Researcher: The site on this Xanthomonadaceae histidine kinase is a long, mostly nonpolar helical surface bordered by charged and polar side chains. How does a minibinder cover the greasy part while accommodating its edges?

The target is MDPSARADGEFRQWMHRLRNELNGVAMATAAAAALLDAGAPPEQVARNLGRAQDACRRCRDLLQDVPEPGP

The starting binder, 87 residues long, is MSEAELLAEFARELHRALAGEELDLDEILEIIAKYRKKFKEIDPDSDDINELIDEFYGGIKGIRRLFKRLKKKIKKKKKKKKKGKKK

Predicted structure:
């Protein structure tokens, strides 16, 4: 297998995983915003923001092992 | 600087900022904004990386905005209880 093709595939998989975690951030912040607008208890809003922060920490882990982007 | 080298630098800086017990959202946004500009200077048409950075920036900015709104509502509730509860 061509090393450049393998590296490009690894980079695209890494991008997919990172974007998946960022989708999780977007969903959790949307839930927190809806709860805040509805006047929900601050604890419930904070739990959803915590989920967003947890997704950010998973992004941190992905950032530690960045594959080289393809051509 | 190559795109690959810039990406490695971005990842290293962002990993450091995300390593703390609490996330310093202002610092994280500054890092993302810095590299967002740098990536656009190298390749303004790189849809994959630019879109990823924009999504990262928007996500962190959204979190920061909601924390600010939540803190503001908590302070407003405390103020009303202390000052104007008689009304």

Modeller: Every structure and binding effect here is inferred by computation, not observed. The binder lays its first and third helices along the site. Each variant makes swaps in the baseline, the best binder so far.

Researcher: Should G58A be avoided?

Modeller: Not necessarily; it is predicted to be neutral. Alanine generally suits helices better than glycine, but neither makes steady target contact at this third-helix position. The baseline keeps G58.

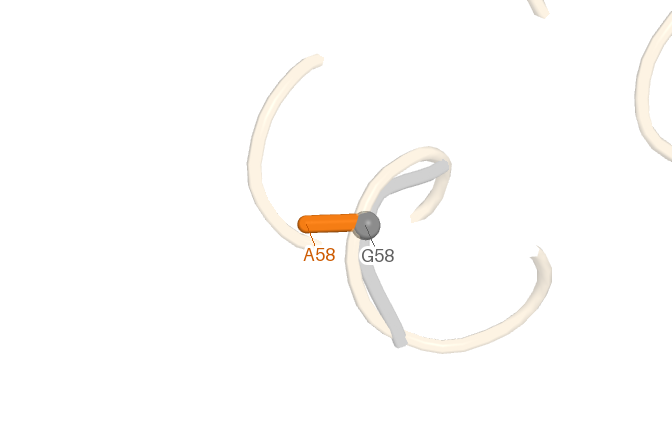
G58A is shown with no target residue close enough to draw; close-ups use gray for old side chains, orange for new and blue for the target. The close-ups each come from a single predicted structure, whose polar contacts are dashed; the text goes by what most predictions agree on, which may be fewer bonds.

Researcher: Does L70Y help, hurt or make no difference?

Modeller: It hurts predicted binding. L70, late in the third helix, nestles against target P42, V45 and A46. The variant cannot be placed reliably, but tyrosine may be too bulky or polar for that patch.

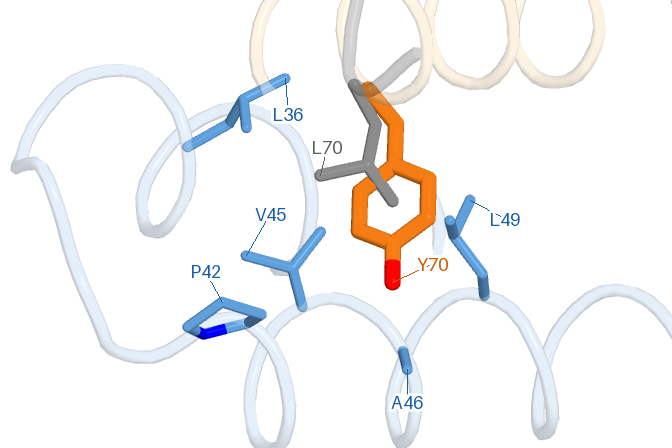
L70Y is shown with target P42, V45 and A46.

Researcher: What does H15M do to the strength of the complex?

Modeller: It weakens the modelled complex. H15, in the first helix, rests against target R60 and Q64. Methionine's placement is uncertain; a polar ring perhaps suits those polar neighbours better.

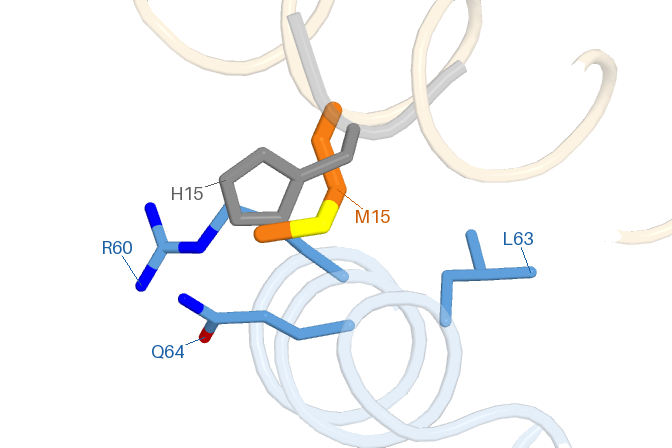
H15M, overlaid on the baseline's pose, is shown with target R60, L63 and Q64.

Researcher: Does L52N with I74V retain, exceed or fall short of the baseline's binding?

Modeller: It is predicted to fall short, with no dependable structure. L52 covers target W14, M15 and L18, while I74 meets target P42. Both third-helix swaps remove nonpolar surface, so either could be responsible.

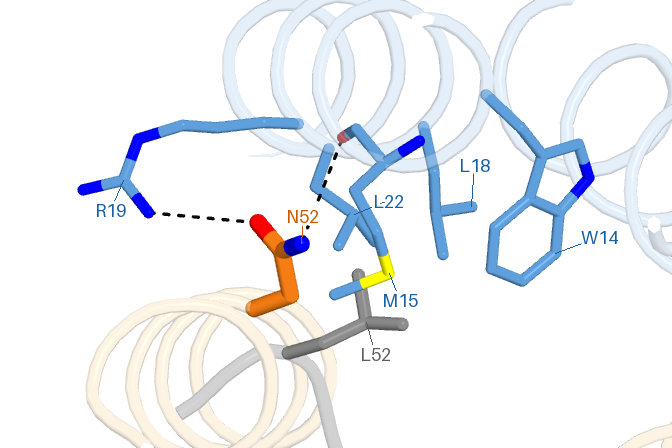
L52N is shown with target W14, M15 and L18.

Researcher: What is the binding consequence of L7I with F67Y?

Modeller: Enhanced predicted binding, making this the baseline. In the first helix, I7 keeps leucine's contact with target F11 but loses target V66. In the third, Y67 still lies against target L49 and Q53 and adds a hydrogen bond to Q53. That bond may help, though neither swap is tested alone.

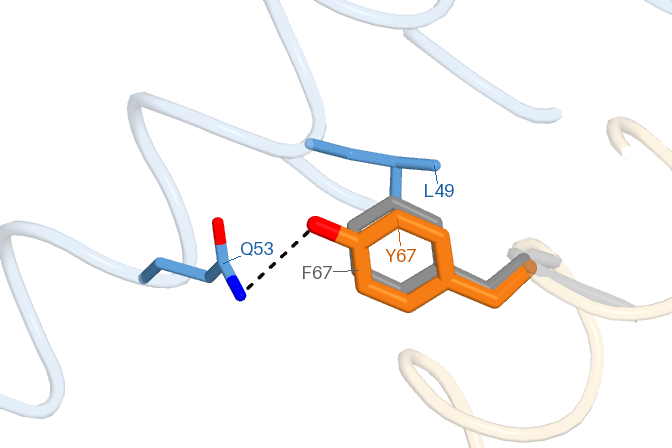
F67Y is shown with target L49 and Q53.

Researcher: Should Y67L with I74W be avoided?

Modeller: Yes, predicted binding drops sharply. Leucine gives up the ring and hydroxyl that meet target L49 and Q53, while tryptophan adds bulk where I74 only grazes target P42. The arrangement is unresolved, and so is the blame.

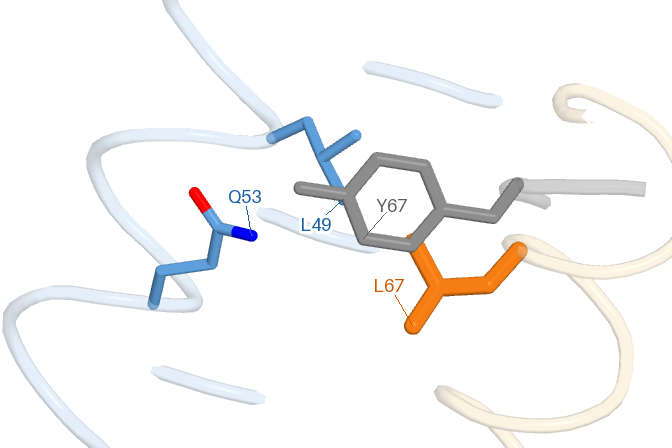
Y67L is shown with target L49 and Q53.

Researcher: How would you rate E51I with I63P?

Modeller: It hurts predicted binding badly, leaving no trustworthy pose. E51 loses its salt bridge to target R19. I63 sits against target V25 and A52, and proline there could disrupt the third helix, although its effect is not isolated.

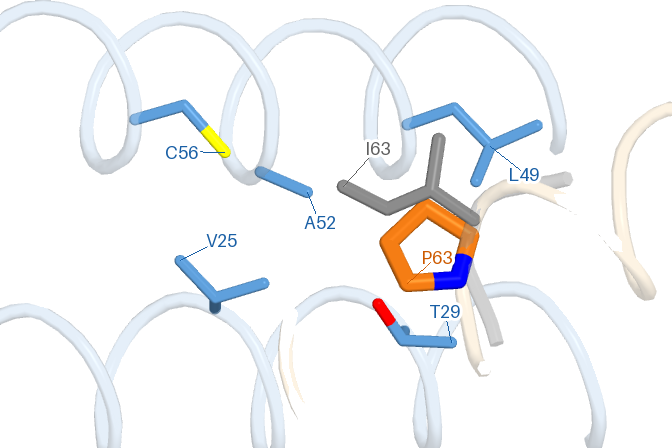
I63P is shown with target V25, T29 and A52.

Researcher: What do E51L and Y67I do to the complex?

Modeller: They weaken it in the prediction. Leucine cannot form the salt bridge to target R19, nor isoleucine the hydrogen bond to target Q53. What contacts replace them is unclear, and either loss might matter.

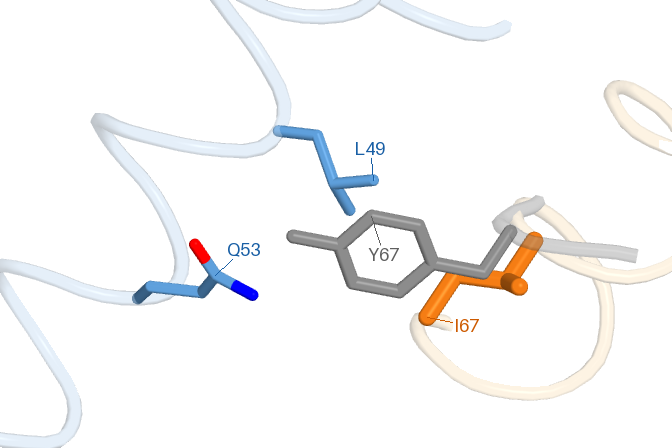
Y67I is shown with target L49 and Q53.

Researcher: How does L23D compare with the baseline?

Modeller: Its predicted binding falls far short. L23, in a loop, only brushes target Q53 and C56, so lost contact hardly explains this. The variant's position is uncertain; a charge here might be poorly hydrated or unsettle the loop.

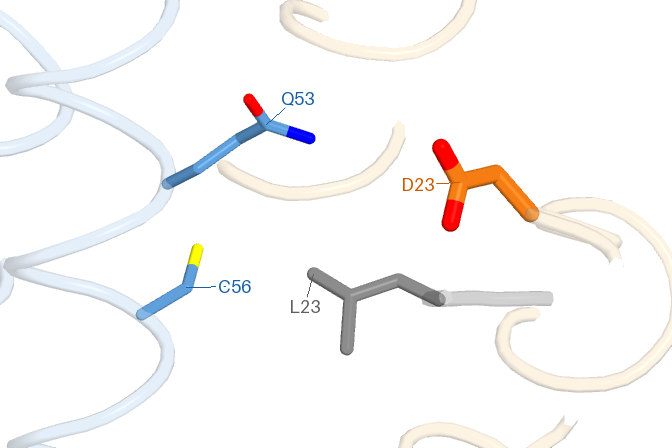
L23D is shown with target Q53 and C56.

Researcher: Summarise the consequence of E55D with F56Y.

Modeller: Greatly reduced predicted binding, without a reliable structure. In the third helix, E55 pairs with target R19 and touches target L22, while F56 lies on target L22, C59 and L63. Aspartate has less reach, and tyrosine may bury an unpartnered hydroxyl.

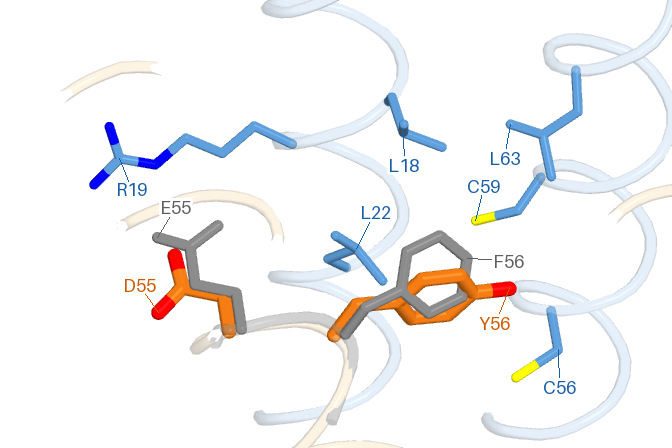
E55D and F56Y are shown with target R19, L22, C59 and L63.

Researcher: Is L70Q one to avoid?

Modeller: Yes, expected binding drops steeply, and the pose becomes doubtful. Glutamine is near leucine's size but offers an amide to target P42, V45 and A46. Together with the tyrosine result, this suggests the patch wants an aliphatic partner.

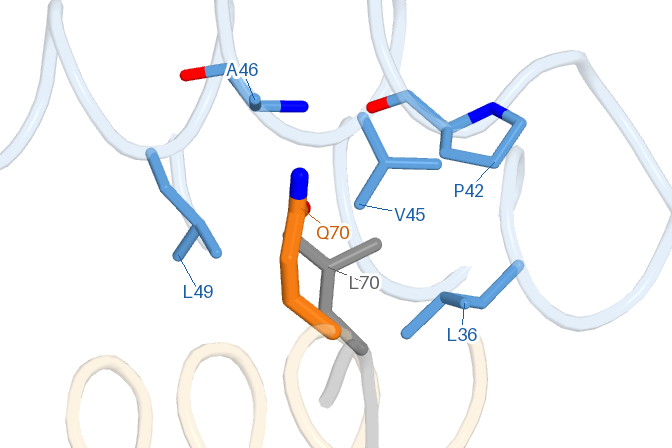
L70Q, overlaid on the baseline's pose, is shown with target P42, V45 and A46.

Researcher: Do A4D and L18F help or hurt?

Modeller: They hurt predicted binding severely. In the binder's first helix, A4 touches target P69 and L18 leans on target R60. Added charge or added bulk could interfere, but the modelled arrangement is too uncertain to say which.

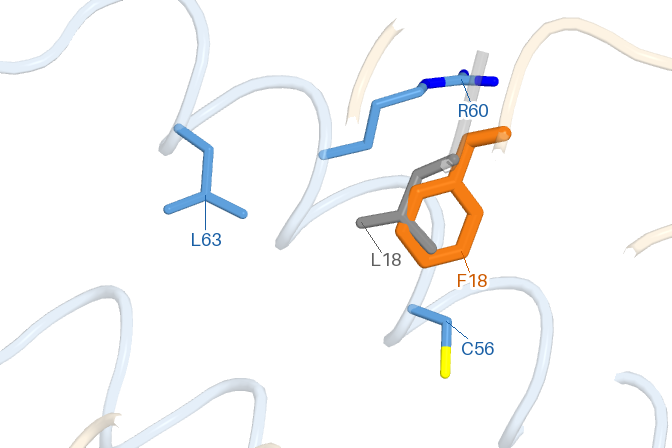
L18F is shown with target C56, R60 and L63.

Researcher: What do E51D and F56Y do to the complex's strength?

Modeller: They greatly weaken it in the model, with no settled pose. The acid facing target R19 shortens, and a hydroxyl again joins the ring beside target L22, C59 and L63. Appearing in two large losses makes F56Y suspect, but each also shortens a glutamate.

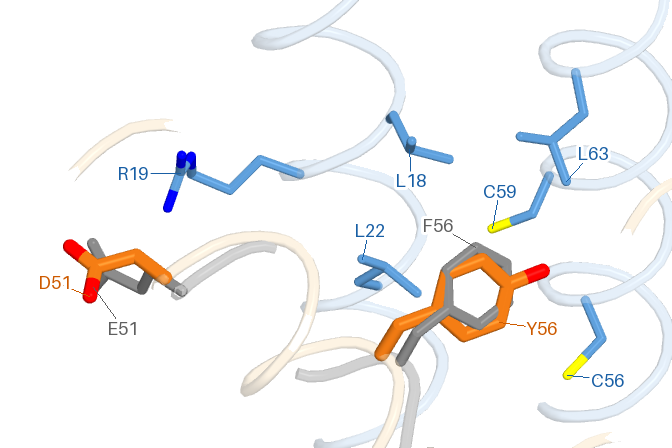
E51D and F56Y are shown with target R19, L22, C59 and L63.

Researcher: Where does G59A with K77I stand against the baseline?

Modeller: It exceeds it in predicted binding and becomes the baseline. G59 scarcely reaches target V25, whereas alanine's methyl settles against it. K77 has no steady partner, whereas isoleucine meets target P42. Binder K73 also gains contact with target L36, while Y67 stops packing against target Q53. Both swaps extend the third helix's nonpolar coverage, so either may contribute.

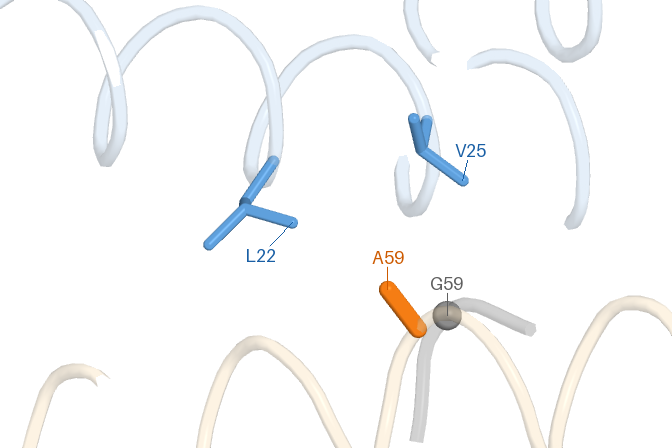
G59A is shown with target L22 and V25.

Researcher: What follows for binding from E55D with L70G?

Modeller: Much reduced predicted binding, and no credible placement. Aspartate may struggle to reach target R19. Glycine removes the side chain touching target V45 and may loosen the helix. Their effects cannot be separated.

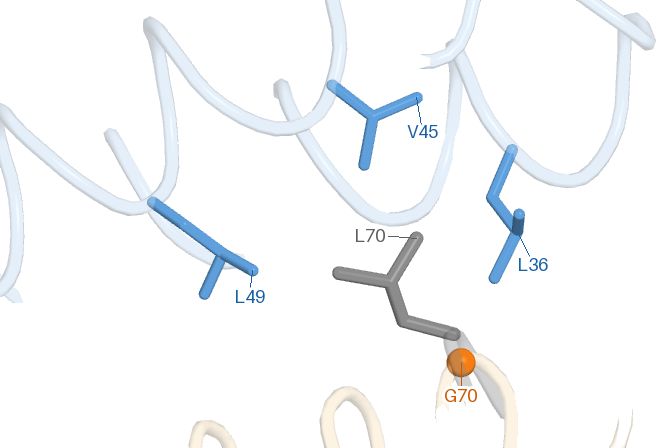
L70G is shown with target L36, V45 and L49.

Researcher: Should E51D with G62L be avoided?

Modeller: Yes, predicted binding drops heavily. D51 loses the salt bridge and only skims target R19, which binder E55 now packs against. G62 is marginally in touch with target T29, whereas leucine contacts target A26. The lost bridge or crowding in mid-helix could outweigh that new contact.

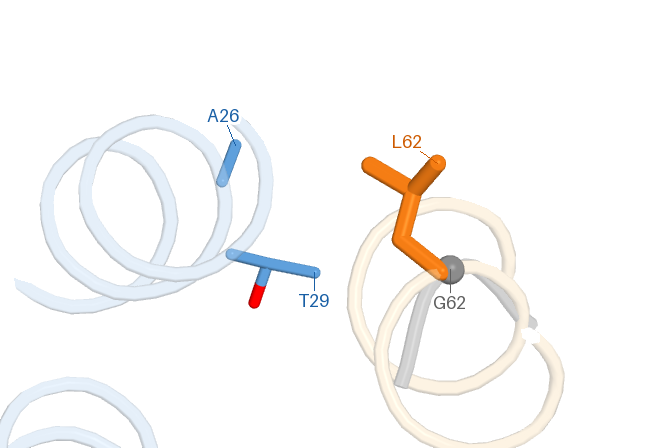
G62L is shown with target A26 and T29.

Researcher: How do you rate A19K with E51L?

Modeller: Neutral in predicted binding, so neither is kept. Binder position 19 only grazes target R60 either way. L51 trades the salt bridge for packing against target R19. That bridge therefore looks replaceable here, which casts suspicion on Y67I in the earlier pairing, although the baseline differs.

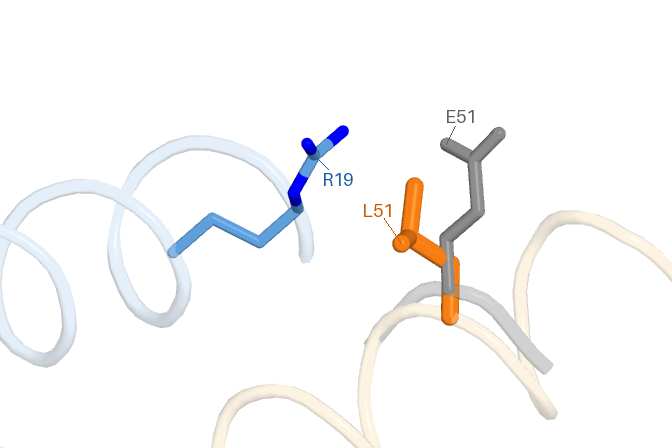
E51L is shown with target R19.

Researcher: What does L66V do to the complex?

Modeller: It greatly strengthens the predicted complex and becomes the baseline. Valine meets the same target residues as leucine: T29, A32, A33 and L49. Binder I74 gains contact with target P42, while K73 loses its packing on target L36 and Y67 its hydrogen bond to target Q53. These contacts do not explain so large a gain; perhaps the shorter side chain lets the helix seat better.

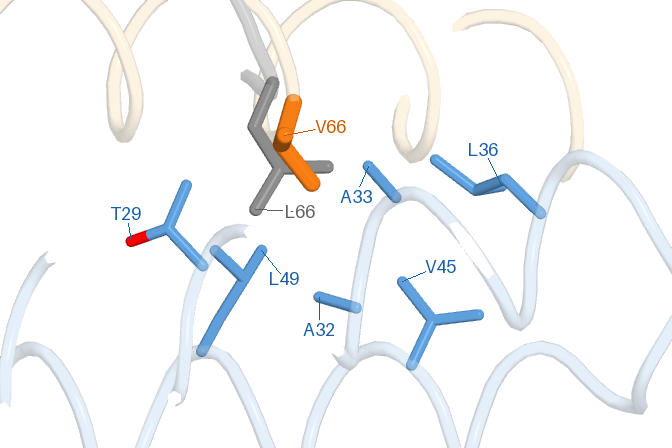
L66V is shown with target T29, A32, A33 and L49.

Researcher: Which design is best overall?

Modeller: This last one, carrying L7I, G59A, L66V, F67Y and K77I. Its modelled interface is confident, and its predicted binding far exceeds the starting design's.

Its sequence is MSEAELIAEFARELHRALAGEELDLDEILEIIAKYRKKFKEIDPDSDDINELIDEFYGAIKGIRRVYKRLKKKIKKIKKKKKKGKKK

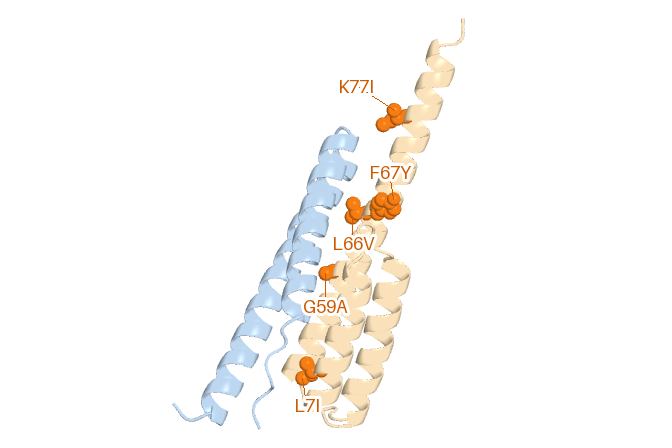
The final complex is shown with the target pale blue, the binder pale orange and side chains changed from the start as orange spheres.

Researcher: What does this target want from a binder?

Modeller: The predictions favor a well-fitted nonpolar stripe along the third helix. The clearest evidence is for valine at binder 66, facing target T29, A32, A33 and L49, and leucine at 70, facing target P42, V45 and A46. Paired swaps more tentatively support L52, F56, A59, I63, I74 and I77. An aromatic at 67 may help, though Y67 has no steady target contact in the final model.

Around that stripe, they favor keeping H15 beside target R60 and Q64, L23 in the loop, and the first helix's nonpolar contacts, including I7 on target F11. Glutamates at 51 and 55 suit target R19, although leucine appears tolerable at 51.

They argue against tyrosine or glutamine at 70, methionine at 15 and aspartate at 23. From combined swaps only, they also discourage shortening those glutamates, adding polarity at 4, 52 or 56, adding bulk at 18, 62 or 74, and placing proline in the third helix.